Designing a nanobody against a Devosia metal-sulfur cluster assembly factor

The target, a metal-sulfur cluster assembly factor from Devosia: MTFEPSIAPSLQPSLARVLDPEIGINIVDLGLVYLAQERDRHIDVQMTLTSRACPMGRLVIEEVRDQVASDFPAAVTVNIELVWDPPWNPDFINDAGRRALGRQPKGNS

The starting nanobody: QVQLVESGGALVQPGGSLRLSCAASGFDSSIYLMRWYRQAPGKEREWVAGMIIGFDYTSYEDSVKGRFTISRDDARNTVYLQMNSLKPEDTAVYYCNVFFGGEYWGQGTQVTVSS

The site spans the target's Asp20 to Gly24 loop, a loop from Thr50 to Met56, a patch around Trp88 and Pro90, and a helix ending near Leu101 with the loop that follows. The starting binder meets it with all three CDRs and the framework residues Tyr37, Trp47 and Trp105. Numbering is sequential along each chain and follows no antibody scheme.

Every structure and every effect on binding here is a computational prediction, and none is measured. Each candidate is built on the reference, meaning the best design so far, and its changes are kept only if it ranks higher.

1. Is Phe55Leu predicted to bind more strongly than the starting design? No, predicted binding weakens. In CDR2, the binder's Phe55 lies against target Thr50, Trp88 and Pro90. The smaller leucine keeps Trp88 and Pro90 but no longer reaches Thr50, although that loss need not be the cause. Phenylalanine stays.

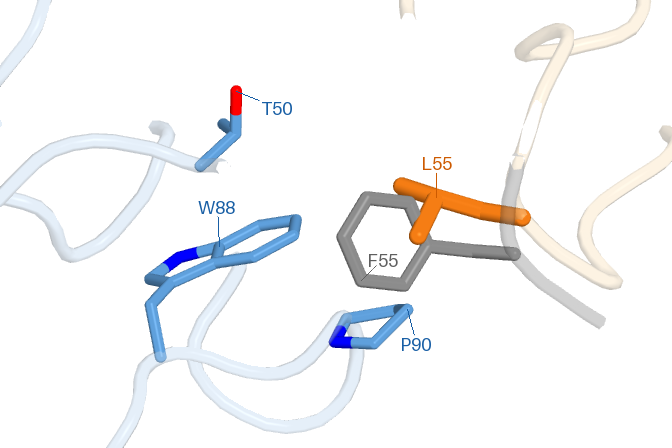
Phe55Leu is shown with the old side chain in gray, the new one in orange, and target Thr50, Trp88 and Pro90 in blue. These views use one predicted model apiece and draw its polar contacts as dashes; some don't hold up in repeat predictions, and the text doesn't count them.

2. Do Ile31Lys, Ser59Asn and Phe100Leu together damage predicted binding? They do, severely. In the reference, binder Ile31 in CDR1 touches target Glu22 and Thr50, binder Phe100 in CDR3 rests on target Met56, and binder Ser59 in CDR2 has no consistent partner. The candidate cannot be placed reliably on the target, so its contacts are unknown and no single change can be blamed.

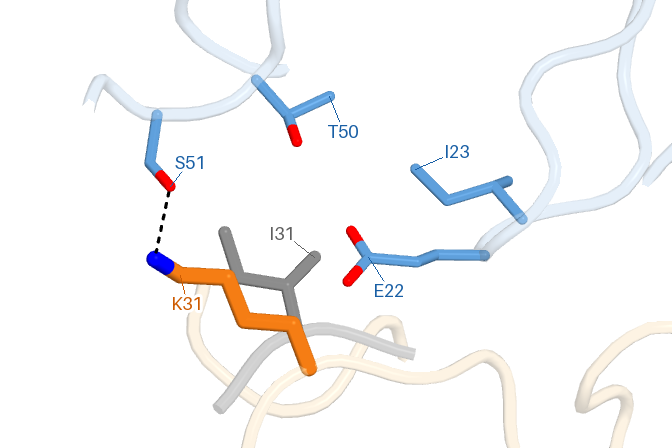
Ile31Lys is shown beside target Glu22, Ile23, Thr50 and Ser51.

3. What is the modelled outcome of Arg35Trp, Ile52Leu and Gly101Asp? Greatly impaired binding is predicted, with no dependable pose. Binder Arg35 in CDR1 hydrogen-bonds to the backbone of target Ala100 and Leu101, an arrangement a rigid tryptophan is unlikely to copy. Binder Ile52 meets target Ile23, and binder Gly101 pairs backbone to backbone with target Pro21, so any of the three changes could contribute.

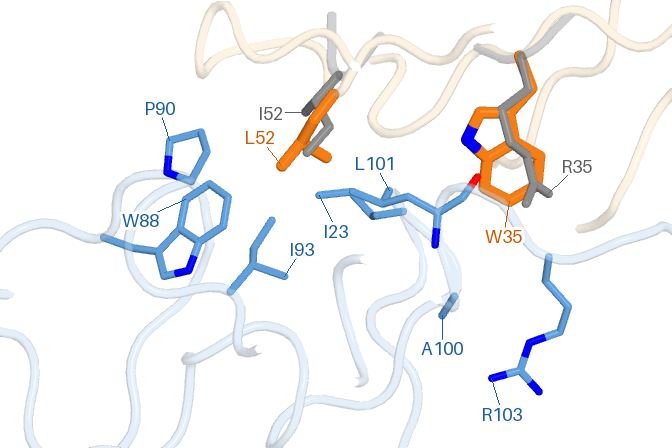
Arg35Trp and Ile52Leu are overlaid on the reference pose near target Ile23, Pro90, Ala100 and Leu101.

4. Would Phe55Thr be expected to raise or lower binding? Neither; it would likely leave binding about the same, and the reference stands. Threonine keeps only target Pro90, giving up Thr50 and Trp88, and binder Arg35 loses its bond to target Ala100. It sheds more than leucine does yet fares better, so the contacts do not explain the ranking here.

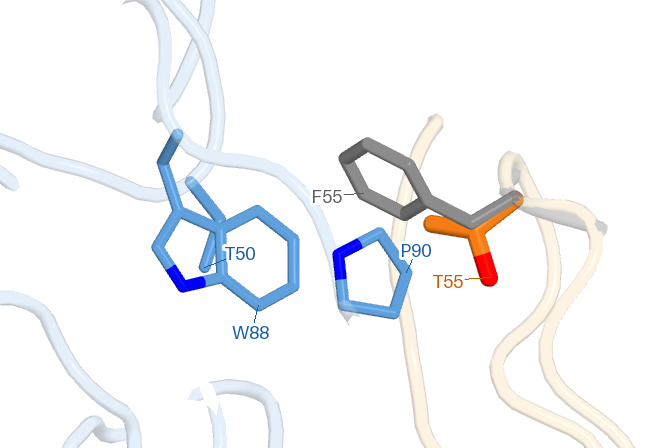
Phe55Thr is shown with target Thr50, Trp88 and Pro90.

5. Does Phe99Tyr bring about stronger predicted binding? Yes, and this candidate becomes the reference. Either ring at this CDR3 position lies across target Pro21, Ile23 and Gly24. Tyrosine adds a hydroxyl but gains no hydrogen bond to the target, which leaves the source of the improvement unclear.

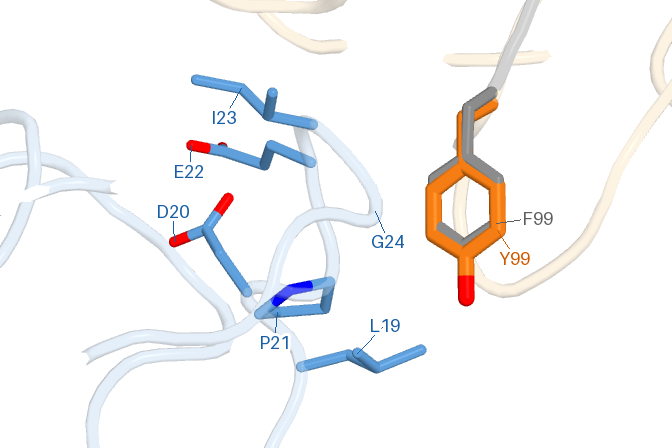
Phe99Tyr is shown against the target stretch from Leu19 to Gly24.

6. Is Arg35His predicted to harm binding? It is, badly, and no trustworthy complex emerges. The binder's arginine leans on target Leu101 and hydrogen-bonds to the backbone there and at Ala100. The end of a helix exposes carbonyl oxygens that suit a long, positively charged donor. Histidine is shorter and mostly neutral, so it probably cannot do this job.

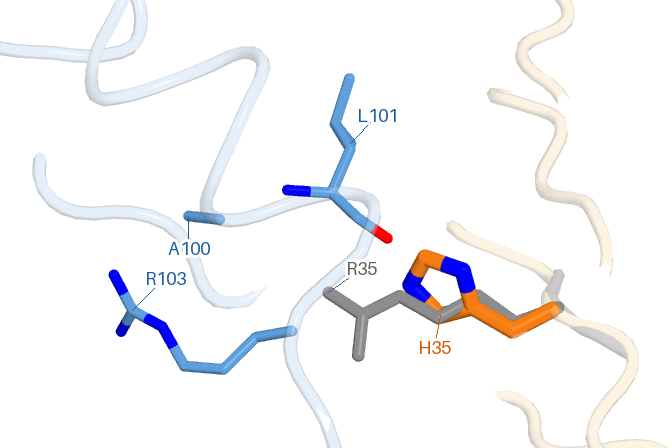
Arg35His is overlaid on the reference pose beside target Ala100, Leu101 and Arg103.

7. How does binding fare with Arg35Gln, Tyr57His and Phe100Leu? It is predicted to be far weaker, and the binder's placement becomes uncertain. Besides replacing the arginine, the candidate shrinks two aromatic side chains: binder Tyr57 in CDR2, which covers target Pro90 and Leu101, and binder Phe100, which meets target Met56. Losing Arg35 may be enough, but the effects cannot be separated.

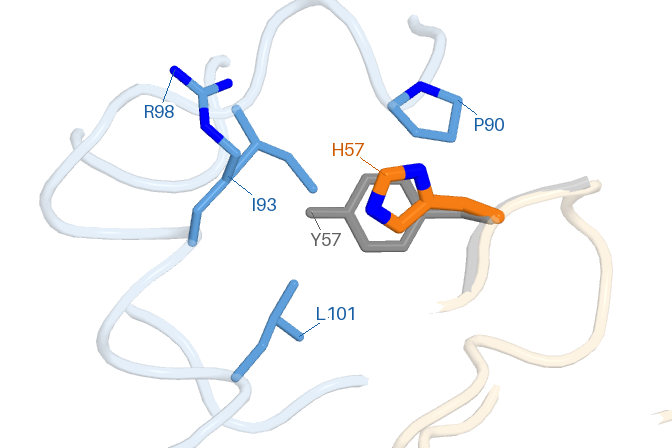
Tyr57His is overlaid on the reference pose among target Pro90, Ile93, Arg98 and Leu101.

8. Relative to the reference, would Leu33Val, Ser59Asp and Phe100Leu be expected to raise or lower binding? Lower it, most likely by a lot. Binder Leu33 in CDR1 sits against target Ile23 and Leu101 while its backbone bonds to that of target Glu22. Binder Ser59 only grazes target Leu101, and binder Phe100 contacts target Met56. No reliable pose shows what replaces these contacts. Phe100Leu is common to three steep drops, though never tested alone.

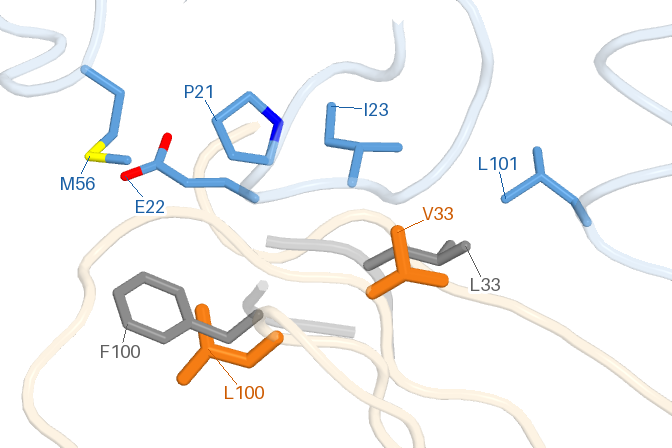
Leu33Val and Phe100Leu are shown with target Pro21, Glu22, Ile23, Met56 and Leu101.

9. Does Arg35Phe give stronger binding than the reference? No, predicted binding weakens sharply, and the binder finds no convincing position. A phenyl ring has no donor to replace the arginine's hydrogen bonds to target Ala100 and Leu101. Hydrophobic bulk beside that leucine is apparently no substitute.

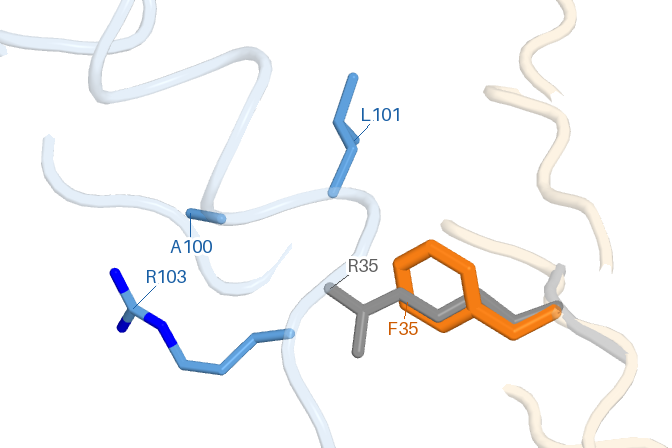
Arg35Phe is overlaid on the reference pose next to target Ala100, Leu101 and Arg103.

10. Do Ser29Arg, Arg35Leu and Tyr57Asn damage binding? They do; modelled binding suffers heavily, leaving no pose worth interpreting. The changes remove the binder serine in CDR1 that hydrogen-bonds to target Glu22, the arginine that holds the target's helix end, and the ring over target Pro90 and Leu101. The result fits a need for Arg35 but says little about the other two positions.

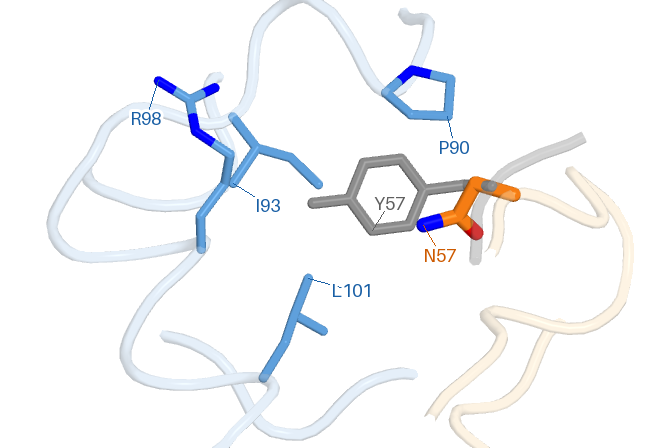
Tyr57Asn is overlaid on the reference pose with target Pro90, Ile93, Arg98 and Leu101.

11. What is the binding outcome of Ile31Val, Phe55Tyr and Tyr99Phe? Improved binding is predicted, and all three carry forward, undoing the earlier change at position 99. Binder Tyr55 keeps target Trp88 and Pro90 and adds a hydrogen bond to the backbone of target Thr50. Binder Val31 still touches that threonine, and binder Phe99 covers the same loop as before. Elsewhere, binder Trp47 gains a backbone hydrogen bond to target Gln104, while binder Ile52 and Phe100 reach target Pro90 and Glu22, respectively. The new hydroxyl at 55 is a plausible cause, but no candidate isolates it.

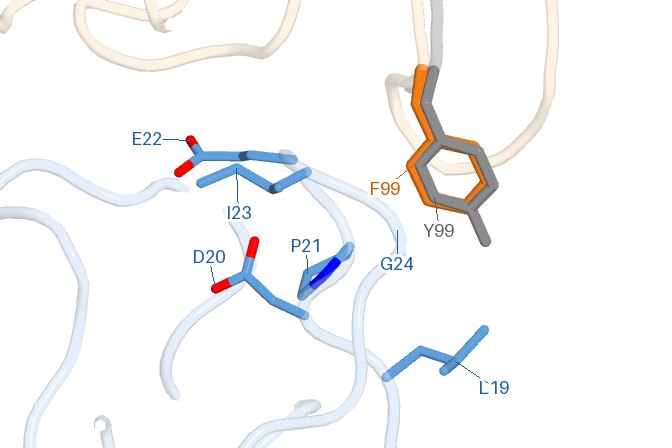
Tyr99Phe is shown against target Leu19 through Gly24.

12. Would Ser30Asp, Phe100His and Gly101Met be expected to raise or lower binding? Raise it, most likely, and this candidate becomes the reference. Binder Ser30 only brushes target Ser51 and Ala53, whereas aspartate hydrogen-bonds to Ser51. Binder His100 trades the phenyl ring's contacts with target Glu22, Pro55 and Met56 for a hydrogen bond to Glu22. Binder Met101 keeps the backbone bond to target Pro21 and takes over the contact with target Met56. Binder Ser29 and Phe99 also close in on target Glu22, though binder Trp47 loses its bond to target Gln104. Together the changes seem to supply polar partners while keeping the target's methionine covered.

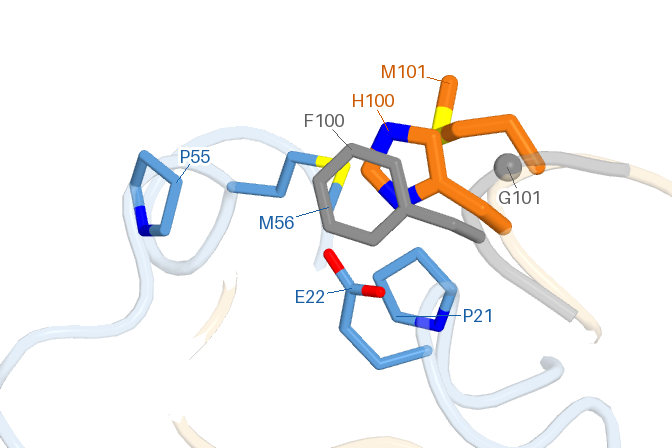
Phe100His and Gly101Met are shown with target Pro21, Glu22, Pro55 and Met56.

13. Do Ser29His, Val31Asn and Met101Ile strengthen binding? No, computed binding falls steeply. Binder His29 loses the serine's hydrogen bond to target Glu22, and binder Asn31 only skims target Thr50 and Ser51, where valine sits closely. Binder Asp30, Leu33 and His100 lose their hydrogen bonds to the target too. Because binder Ile101 retains the methionine's contacts, the CDR1 changes are the likelier cause.

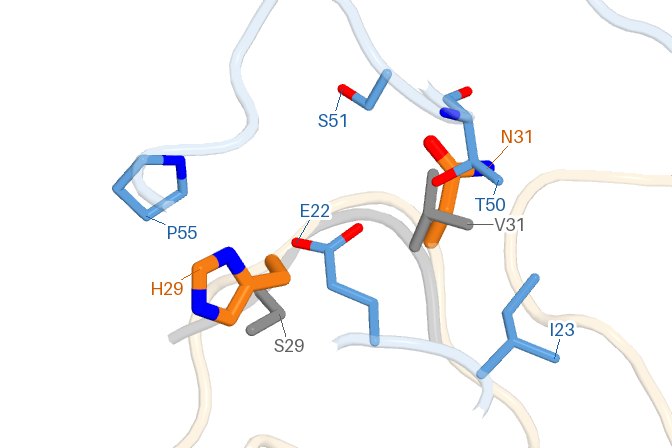
Val31Asn and Ser29His are shown near target Glu22, Ile23, Thr50, Ser51 and Pro55.

14. Does Ile52Met hurt binding? It does; predicted binding suffers. This CDR2 side chain moves from target Pro90 to target Ile23 and Trp88, and the backbone bond between binder Leu33 and target Glu22 disappears. The longer methionine may nudge the target loop out of register with CDR1.

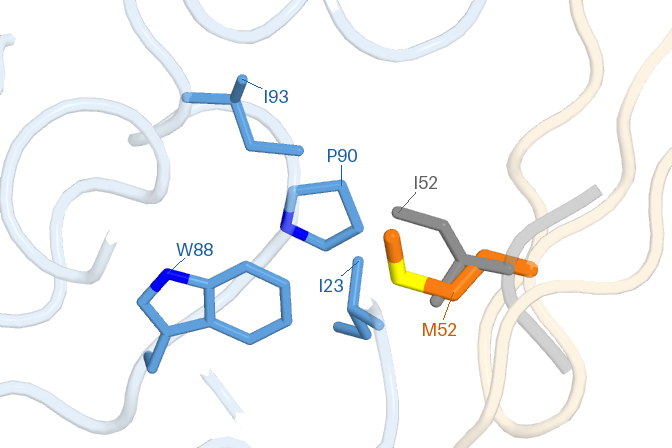
Ile52Met is shown among target Ile23, Trp88, Pro90 and Ile93.

15. What do Ser29Lys, Arg35Lys and Ile52Val do to binding? They are predicted to impair it greatly, and no credible complex results. At stake are the binder serine's bond to target Glu22, the arginine's bonds to target Ala100 and Leu101, and the isoleucine's contact with target Pro90. Lysine keeps the charge at 35 but lacks arginine's broad array of donors, which may matter, although the other changes cloud the comparison.

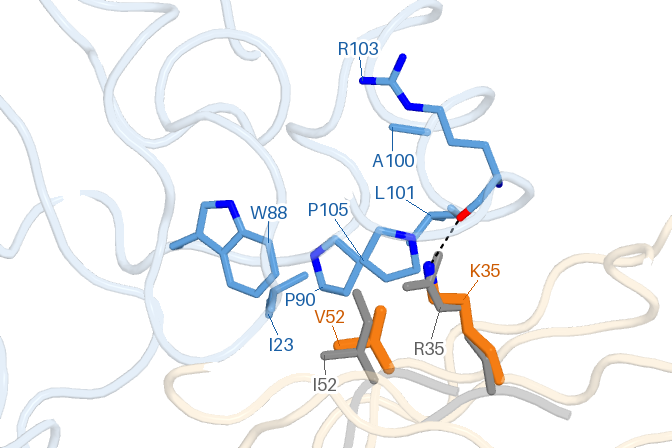
Arg35Lys and Ile52Val are shown with target residues including Ile23, Pro90, Ala100 and Leu101.

16. Is Leu33Lys expected to raise or lower binding? Lower it, and probably by a wide margin. Lysine keeps the leucine's backbone bond to target Glu22 and its contacts with target Ile23 and Leu101, and even adds a hydrogen bond to the Ile23 backbone. Burying a charge between two hydrophobic side chains presumably costs more than that bond returns.

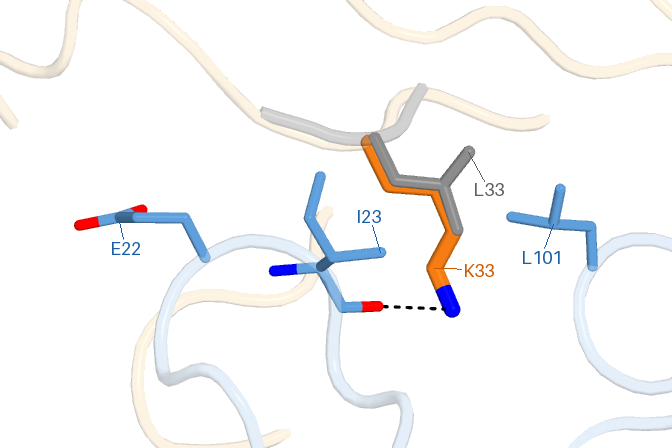
Leu33Lys is shown with target Glu22, Ile23 and Leu101.

17. Does Val31Leu produce stronger binding than the reference? No, predicted binding is much weaker. Valine fits against target Thr50 and Ser51, while leucine keeps Thr50, leaves Ser51 and reaches target Glu22 and Ile23. Binder Ser29 loses its hold on target Glu22, and binder Asp30 its bond to target Ser51. Leucine's different shape appears to displace its CDR1 neighbours.

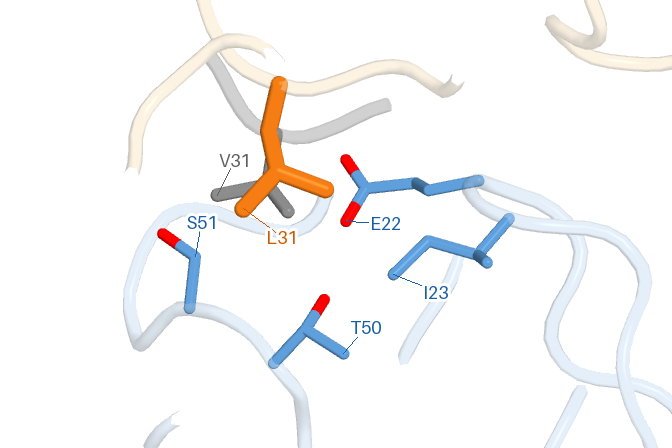
Val31Leu is shown beside target Glu22, Ile23, Thr50 and Ser51.

18. Are Ser29Tyr, Tyr32Lys and Ile52Val predicted to damage binding? They are, severely. Binder Tyr29 lies against target Glu22 and Pro55 without the serine's hydrogen bond. Binder Lys32 keeps the tyrosine's contact with target Glu22 and adds Ile23, while binder Val52 lets go of target Pro90. Binder Asp30 and Leu33 lose their hydrogen bonds, and binder Val31 leaves target Thr50, suggesting that much of CDR1 is unsettled.

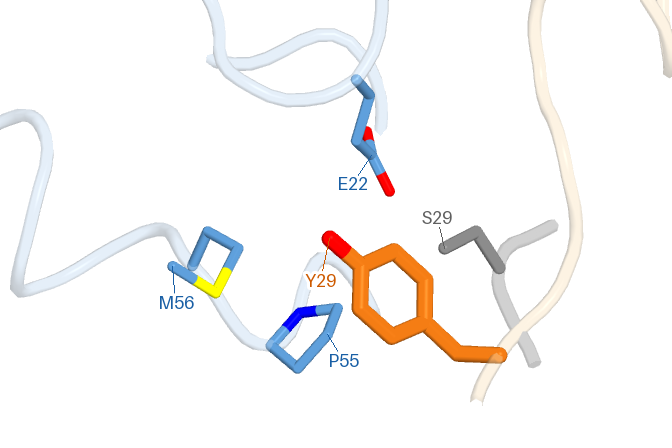
Ser29Tyr is shown with target Glu22, Pro55 and Met56.

The best design overall is candidate 12, which differs from the start by Ser30Asp, Ile31Val, Phe55Tyr, Phe100His and Gly101Met. Its predicted binding is far better than the starting design's, and its interface is modelled with moderate confidence.

Its sequence: QVQLVESGGALVQPGGSLRLSCAASGFDSDVYLMRWYRQAPGKEREWVAGMIIGYDYTSYEDSVKGRFTISRDDARNTVYLQMNSLKPEDTAVYYCNVFHMGEYWGQGTQVTVSS

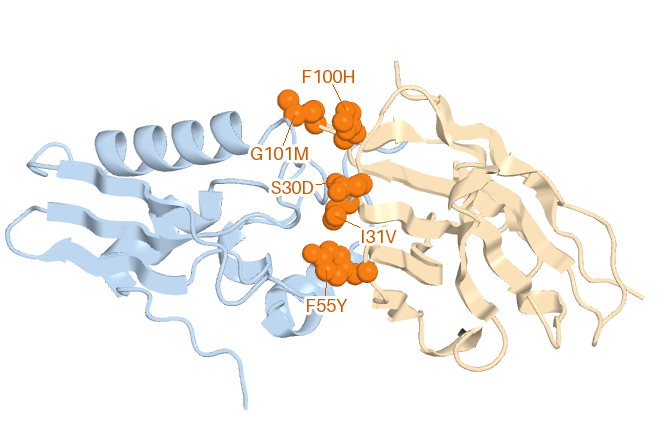
The whole final complex is shown with the target in pale blue, the binder in pale orange, and the side chains that differ from the start as orange spheres.

What does this target want from a binder? The predictions favor arginine at binder position 35, bonding to the backbone of target Ala100 and Leu101. Nearby, the binder's untested framework aromatics Tyr37, Trp47 and Trp105 cover target Gly102 to Pro105. Target Glu22 takes hydrogen bonds from binder Ser29, His100 and the Leu33 backbone, while binder Leu33 and Phe99 give target Ile23 a hydrophobic cover. The favored combination also places binder Asp30 and a compact Val31 at target Ser51, and binder Met101 on target Met56. Binder Ile52, Tyr55 and Tyr57 surround target Pro90, with Tyr55 also bonding to the backbone of target Thr50.

In the binder, the predictions disfavor replacing Arg35, putting lysine at 33, or using leucine at 31 or 55 or methionine at 52. Larger residues at 29 and leucine at 100 also fare poorly, though only tested alongside other changes. Above all, they disfavor gaining a contact at the expense of the hydrogen bonds between CDR1 and target Glu22 and Ser51.